# Fitting a Helical Minibinder to a CYTH Domain

The site on this CYTH domain-containing protein from Carnobacteriaceae posed a problem of mixed chemistry. Its strands and loops placed charged side chains, hydrocarbon patches and backbone hydrogen-bonding groups close together, and a 68-residue helical binder had to accommodate all three.

Target sequence: MGTLIEKEIRTGLSEQDYHKLYQVFECQNRKKIMQENYYFDTKDFDLRHHQLGLRIRLDDIQAEYTLKEPLSDKQKLETTDILSLDDAKEHLTHGTFPKKHVSQKLDQYHIYDTDLCQIGSLKNERYEINTLQGLWVLDKSHFPNGISYELEFEYIHSTKPFFDFLETHAIPFQDIPTKLARAVSKL

Starting binder: SETEPERLLAELLRLAVRWRRSRDSRERAEIARDILRIRERVRKDRSPMGRMAARAALRLLQQMEAEQ

Co-folded model of the target and the binder:
């Protein structure tokens, strides 16, 4: 898959607003995507120090090994290696990692597979709504210490549709930490 | 034996290669329109492979917009 730019914006949701949007998006008629996310860093937090996010994510059909690097406000570089579910489970069990695009990027930071350890995890219930303007994502995330709710919008041109949508549905914008930051907090 | 989402994902990859090689702004715009049409088709496909193709199309469109 390689490295591509990701453009996204997100807001935290109250439980009440999550259920409102569940109805607005008609999520009862959509496939619920169950995701398991496992996050990695070194014992010295080298990825955190570089503002990097590293994960293995499994869903119903495949897994992804993903590195996110900051690029600009609301834009990130996303390097992804696609894995079979069996390969991902084997890596998680043995503490190993694919030797593909992600490992090549990590080498540029002098971060090596043998130094990586799992620092957090979460289970996520996701609904995806593909519109012409972009991809809406409604998330219910199960962390070790609680549940959180988010709306994300992955945009092609601008964030304007996102803010228009929040205004239309009277949803306050709430800037929240990343799923990674919350998955590792209080651990 | 290939499904429609699998064929469309392969087509997206070929369009991406053509786009990177093109120096003609008219051709690049035509390629972006073709990717939009593919995304319109695959975003209606609720299968797991349809989701993958829709995500791939979205990422390509994001890349192309960022390089404008």

All structures and binding effects here were computed, and no binder was made or assayed. Each step altered the incumbent, the best design up to that point, and was judged against it.

## Step 1: Arg59 to Glu

Replacing Arg59 with Glu in the binder's third helix brought a large predicted loss. The arginine had formed salt bridges with target Glu6, Glu78 and Glu154 while packing against Leu4 and Glu6. Glutamate kept only the Leu4 contact, and its charge was presumably repelled by the acidic cluster. Arg59 stayed.

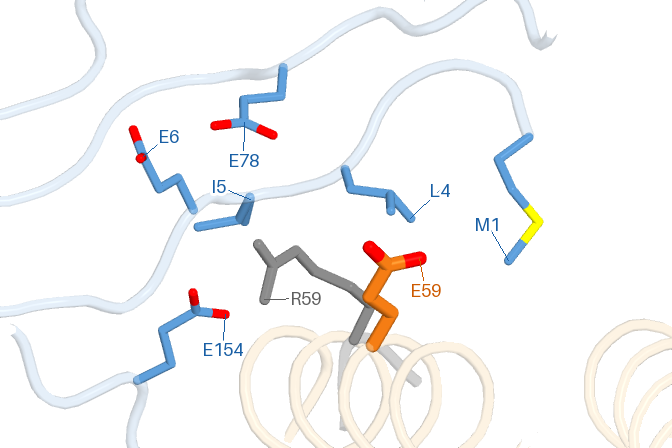
Arg59 to Glu near target Leu4, Glu6, Glu78 and Glu154, with the old side chain gray, the new one orange and target residues blue. These views use one predicted model apiece and draw its polar contacts as dashes; the description keeps to bonds found in a majority of the models.

## Step 2: Arg43 to Ile

Changing Arg43 to Ile in the second helix gave a predicted gain. Arginine had hydrogen-bonded to the backbone of target Asn130 and rested against Asn130 and Leu132. Isoleucine surrendered the bond but packed on both residues and Thr131. A compact hydrocarbon may have suited this surface by being cheaper to desolvate and immobilize. The variant became the incumbent.

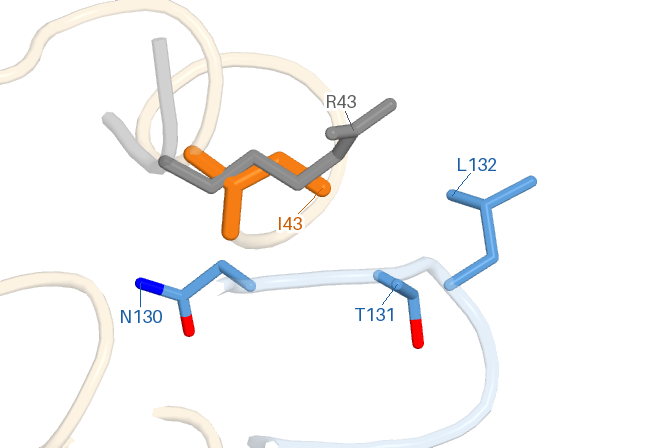
Arg43 to Ile beside target Asn130, Thr131 and Leu132.

## Step 3: Met52 to Arg and Arg55 to His

Met52 to Arg and Arg55 to His, both in the third helix, together produced a predicted gain. Met52 had only grazed target Gln62, and its replacement found no lasting partner. Arg55 had paired with target Glu128 and Glu154 but lay near the like-charged Arg126. Histidine instead hydrogen-bonded to Glu128, which also acquired a salt bridge from binder Arg51. Relief of repulsion may have helped, although neither substitution was examined alone. Both were carried forward.

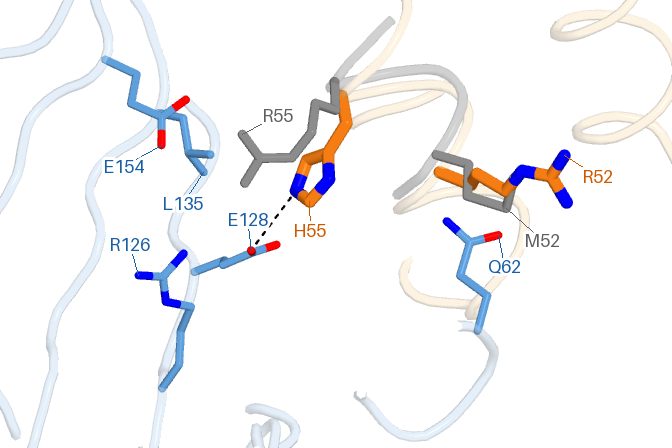
Arg55 to His and Met52 to Arg, with target Gln62, Arg126, Glu128, Leu135 and Glu154.

## Step 4: Gln63 to Asn

Shortening Gln63 to Asn left predicted binding essentially unchanged. From the third helix, either amide packed against target Leu4 and Ile5 and hydrogen-bonded to the Ile5 backbone, so the extra methylene appeared dispensable. The incumbent kept Gln63.

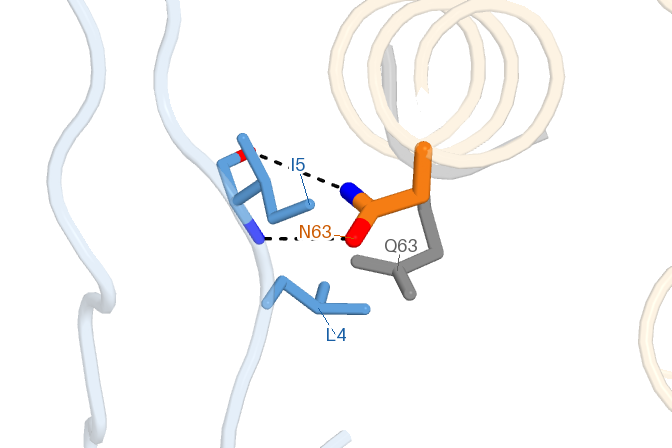
Gln63 to Asn beside target Leu4 and Ile5.

## Step 5: Leu36 to Ala and Glu65 to Asp

A predicted gain followed when Leu36 became Ala and Glu65 became Asp. In the second helix, alanine gave up a marginal contact with target Ile156. In the third, aspartate preserved glutamate's hydrogen bond to target His157, packed against that residue and added a salt bridge to Lys7. The shorter acid seemed better placed, but its contribution could not be separated from the alanine's. Both entered the incumbent.

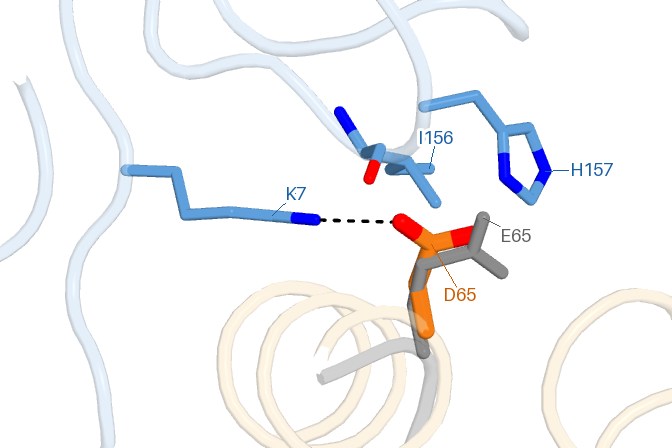
Glu65 to Asp near target Lys7, Ile156 and His157.

## Step 6: Arg20 to Lys

Exchanging Arg20 for Lys in the first helix made no appreciable predicted difference. Arginine had merely brushed target Thr3 and Leu4, and lysine made no persistent contact, so little was apparently at stake. The substitution was dropped.

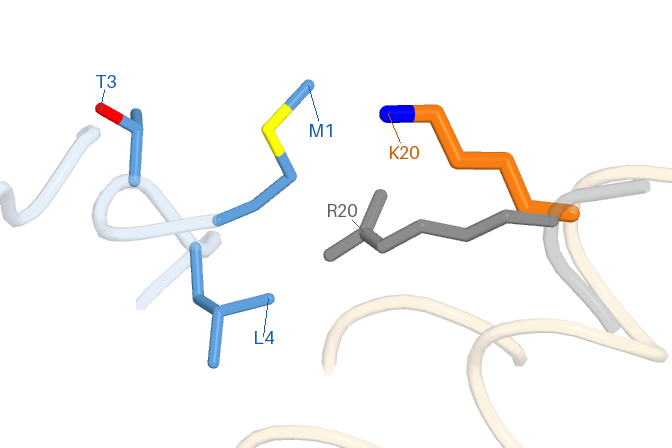
Arg20 to Lys near target Met1, Thr3 and Leu4.

## Step 7: Arg39 to Glu and Arg59 to Glu

Converting both Arg39 and Arg59 to Glu caused a large predicted loss, and the binder could no longer be placed reliably on the target. From the second helix, Arg39 had hydrogen-bonded to target Asn130 and to the backbone of Thr131, Leu132 and Gly134. Glutamate could not ordinarily donate such bonds. Because Glu59 had already been damaging alone, the share due to position 39 was unclear. Both arginines remained.

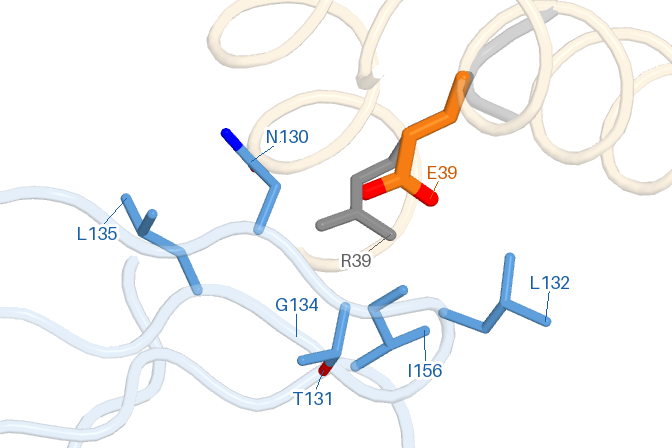
Arg39 to Glu, with the variant laid onto the earlier design's pose beside target Asn130, Thr131, Leu132 and Gly134.

## Step 8: Glu11 to Arg and Ala56 to Phe

The pairing of Glu11 to Arg with Ala56 to Phe was predicted to be roughly neutral. Position 11, in the first helix, had no stable target contact with either charge. In the third helix, phenylalanine packed on target Met1 and Leu4, where alanine had scarcely reached Met1. Binder Arg39 meanwhile lost its contacts with target Leu132 and Gly134, perhaps offsetting the added packing. Neither substitution was kept.

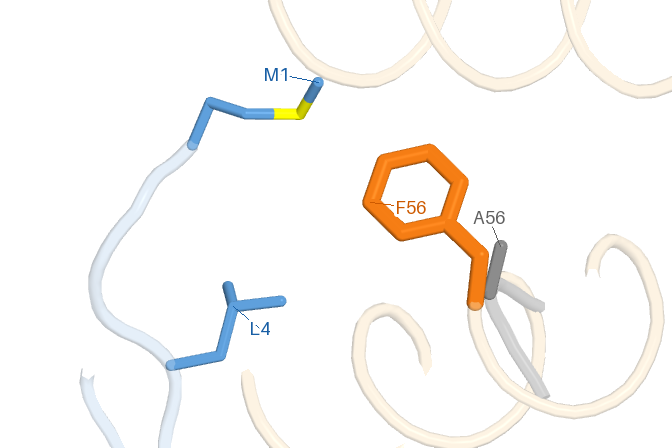
Ala56 to Phe beside target Met1 and Leu4.

## Step 9: Arg39 to Lys and Leu58 to Gly

Arg39 to Lys, combined with Leu58 to Gly, led to a large predicted loss. Of arginine's hydrogen bonds, lysine retained only the one to the target's Thr131 backbone. Leu58, in the third helix, had covered target Leu135 and Ile156, whereas glycine hardly reached Ile156. Removing that hydrophobic cover and inserting a poor helix former probably both mattered, though the lysine may have contributed. The incumbent stood.

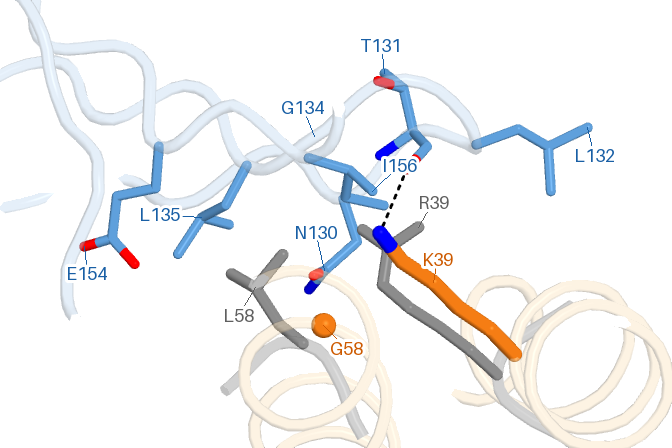
Arg39 to Lys and Leu58 to Gly near target Asn130, Thr131, Leu135 and Ile156.

## Step 10: Ile43 to Val and Gln62 to Lys

With Ile43 changed to Val and Gln62 to Lys, the predicted loss was large. Valine still packed against target Asn130 and also met Thr131 and Leu132. Binder Gln62, in the third helix, had hydrogen-bonded to the backbone of target Lys7 and Tyr155. Lysine packed on both and formed a salt bridge with Glu154, but made neither bond. An amide, which both donates and accepts, probably matched this backbone better. However, binder Arg51 also lost contacts, and the cause was not isolated. The pair was discarded.

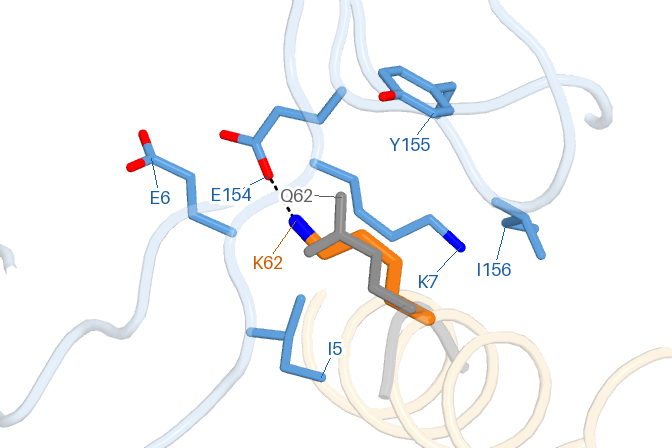
Gln62 to Lys near target Lys7, Glu154 and Tyr155.

## Step 11: Arg39 to Glu and Arg46 to Gln

Substituting Glu for Arg39 and Gln for Arg46 resulted in a predicted loss. Glu39 made none of arginine's hydrogen bonds and only skimmed target Thr131, Leu132 and Ile156. In the binder's loop, Gln46 removed a like-charge approach to target Arg30 but gained no partner. The missing hydrogen bonds were the likelier cause, and the incumbent was retained.

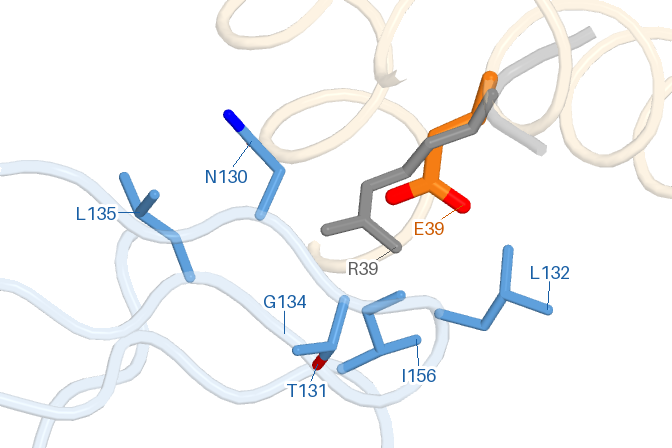
Arg39 to Glu near target Asn130, Thr131, Leu132, Gly134 and Ile156.

## Step 12: Arg46 to Ser and Leu58 to Asp

Arg46 to Ser together with Leu58 to Asp incurred a large predicted loss, with no dependable binding pose. Serine removed the positive charge that had been near target Arg30. Aspartate put a carboxylate where leucine had met target Leu135 and Ile156, close to the acidic Glu154. The cost of burying that charge was a plausible, though unisolated, explanation. Neither substitution was adopted.

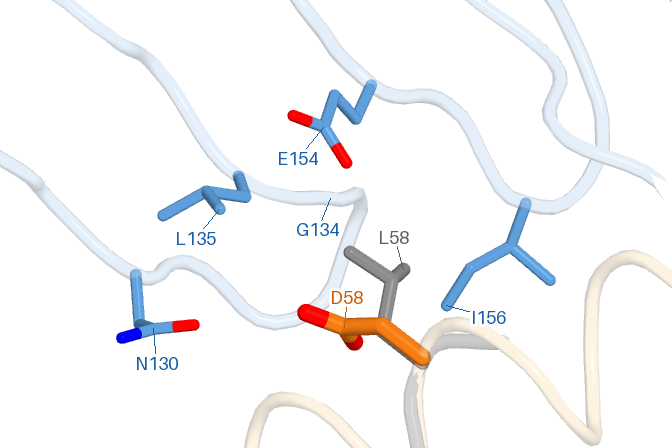
Leu58 to Asp, with the variant laid onto the earlier design's pose near target Leu135, Glu154 and Ile156.

## Step 13: Arg39 to Tyr

Predicted binding held about level when Arg39 was replaced by Tyr. Tyrosine kept only the hydrogen bond to the target's Thr131 backbone, but packed against Leu132 and Ile156. Aromatic packing apparently compensated for the other bonds, suggesting that positive charge was not essential here. Arg39 remained in the incumbent.

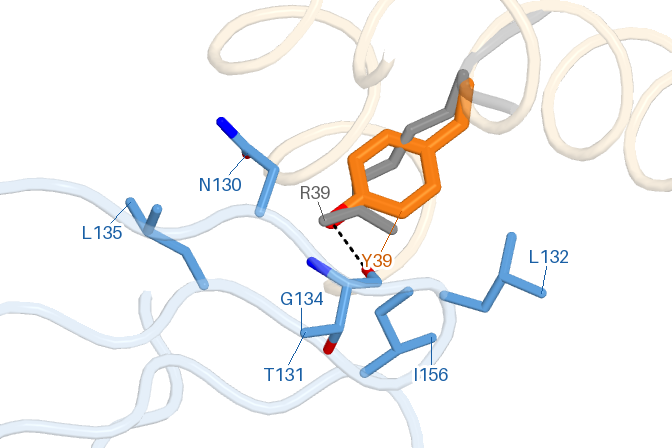
Arg39 to Tyr beside target Thr131, Leu132 and Ile156.

## Step 14: Ala54 to Gly and Gln62 to Asn

A large predicted loss accompanied Ala54 to Gly and Gln62 to Asn. Position 54 made only glancing contact with target Asn130 before and after, but glycine may have loosened the third helix. Asn62 still bonded to the backbone of target Tyr155, yet lost the bond to Lys7, suggesting insufficient reach. Binder Arg39 and Arg51 also lost contacts. Either substitution could have been responsible, and both were set aside.

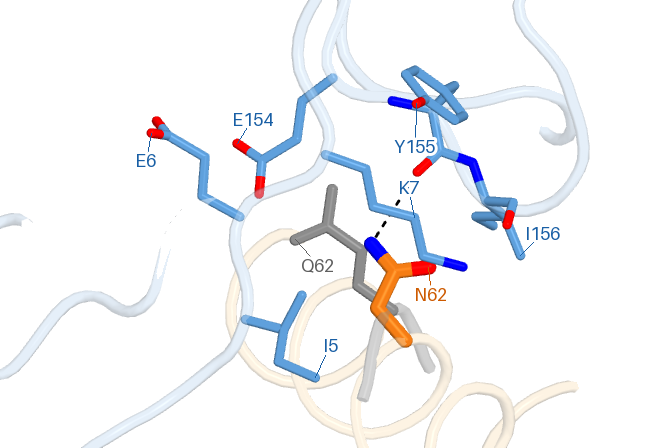
Gln62 to Asn near target Lys7 and Tyr155.

## Step 15: Arg51 to Lys

Changing Arg51 to Lys in the third helix yielded a predicted loss despite the conserved charge. Arginine had packed on target Ile33 and formed salt bridges with target Asp59 and Glu128. Lysine made only faint contact with Ile33 and Glu128. The broad guanidinium group probably spanned the two acids as a single ammonium group could not, and Arg51 was kept.

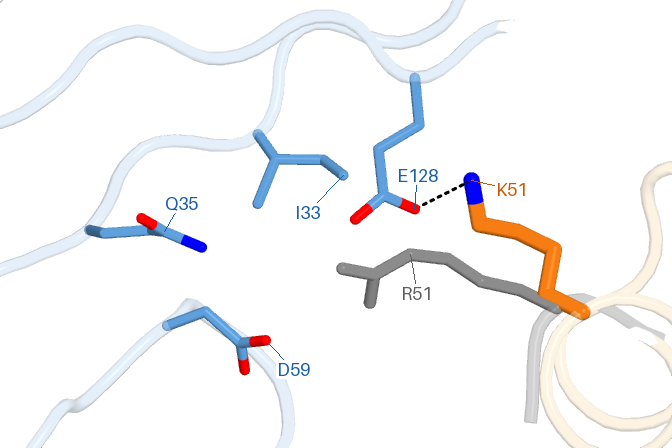
Arg51 to Lys among target Ile33, Gln35, Asp59 and Glu128.

## The resulting design

The best design was the incumbent from step 5, carrying Leu36 to Ala, Arg43 to Ile, Met52 to Arg, Arg55 to His and Glu65 to Asp. It showed a large predicted gain over the start, with a confidently modelled interface.

Final binder: SETEPERLLAELLRLAVRWRRSRDSRERAEIARDIARIRERVIKDRSPMGRRAAHAALRLLQQMDAEQ

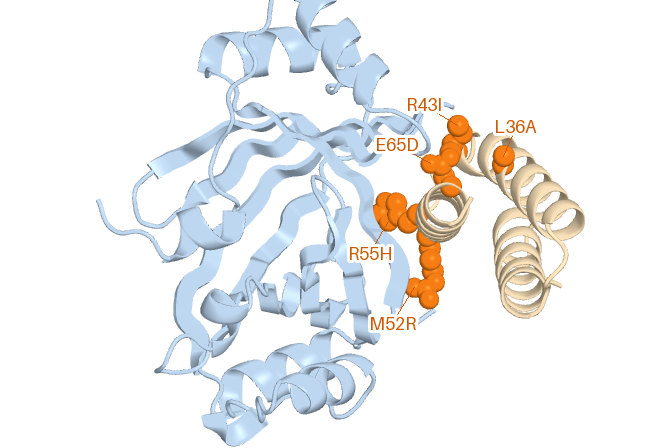
The final complex, with the target pale blue, the binder pale orange and side chains that differ from the start shown as orange spheres.

## What the target wanted

The predictions favored a third helix with arginine at binder position 59 for the target's Glu6, Glu78 and Glu154, and arginine at 51 for its Asp59 and Glu128. With less certainty, since the evidence came from paired substitutions, they favored leucine at 58 over target Leu135 and Ile156, glutamine at 62 for the backbone of Lys7 and Tyr155, histidine at 55 beside Glu128, and aspartate at 65 for Lys7 and His157. Either amide served at 63.

On the second helix, they favored isoleucine at 43 and a large hydrogen-bond donor, arginine or tyrosine, at 39 to reach the target's Thr131 backbone.

The clearest choices to avoid were glutamate at 59 and lysine at 51. Glutamate at 39, glycine at 54 or 58, aspartate at 58, and lysine or asparagine at 62 appeared only in paired substitutions with predicted losses. Overall, the models suggested that a side chain's reach and hydrogen-bonding geometry mattered alongside its charge.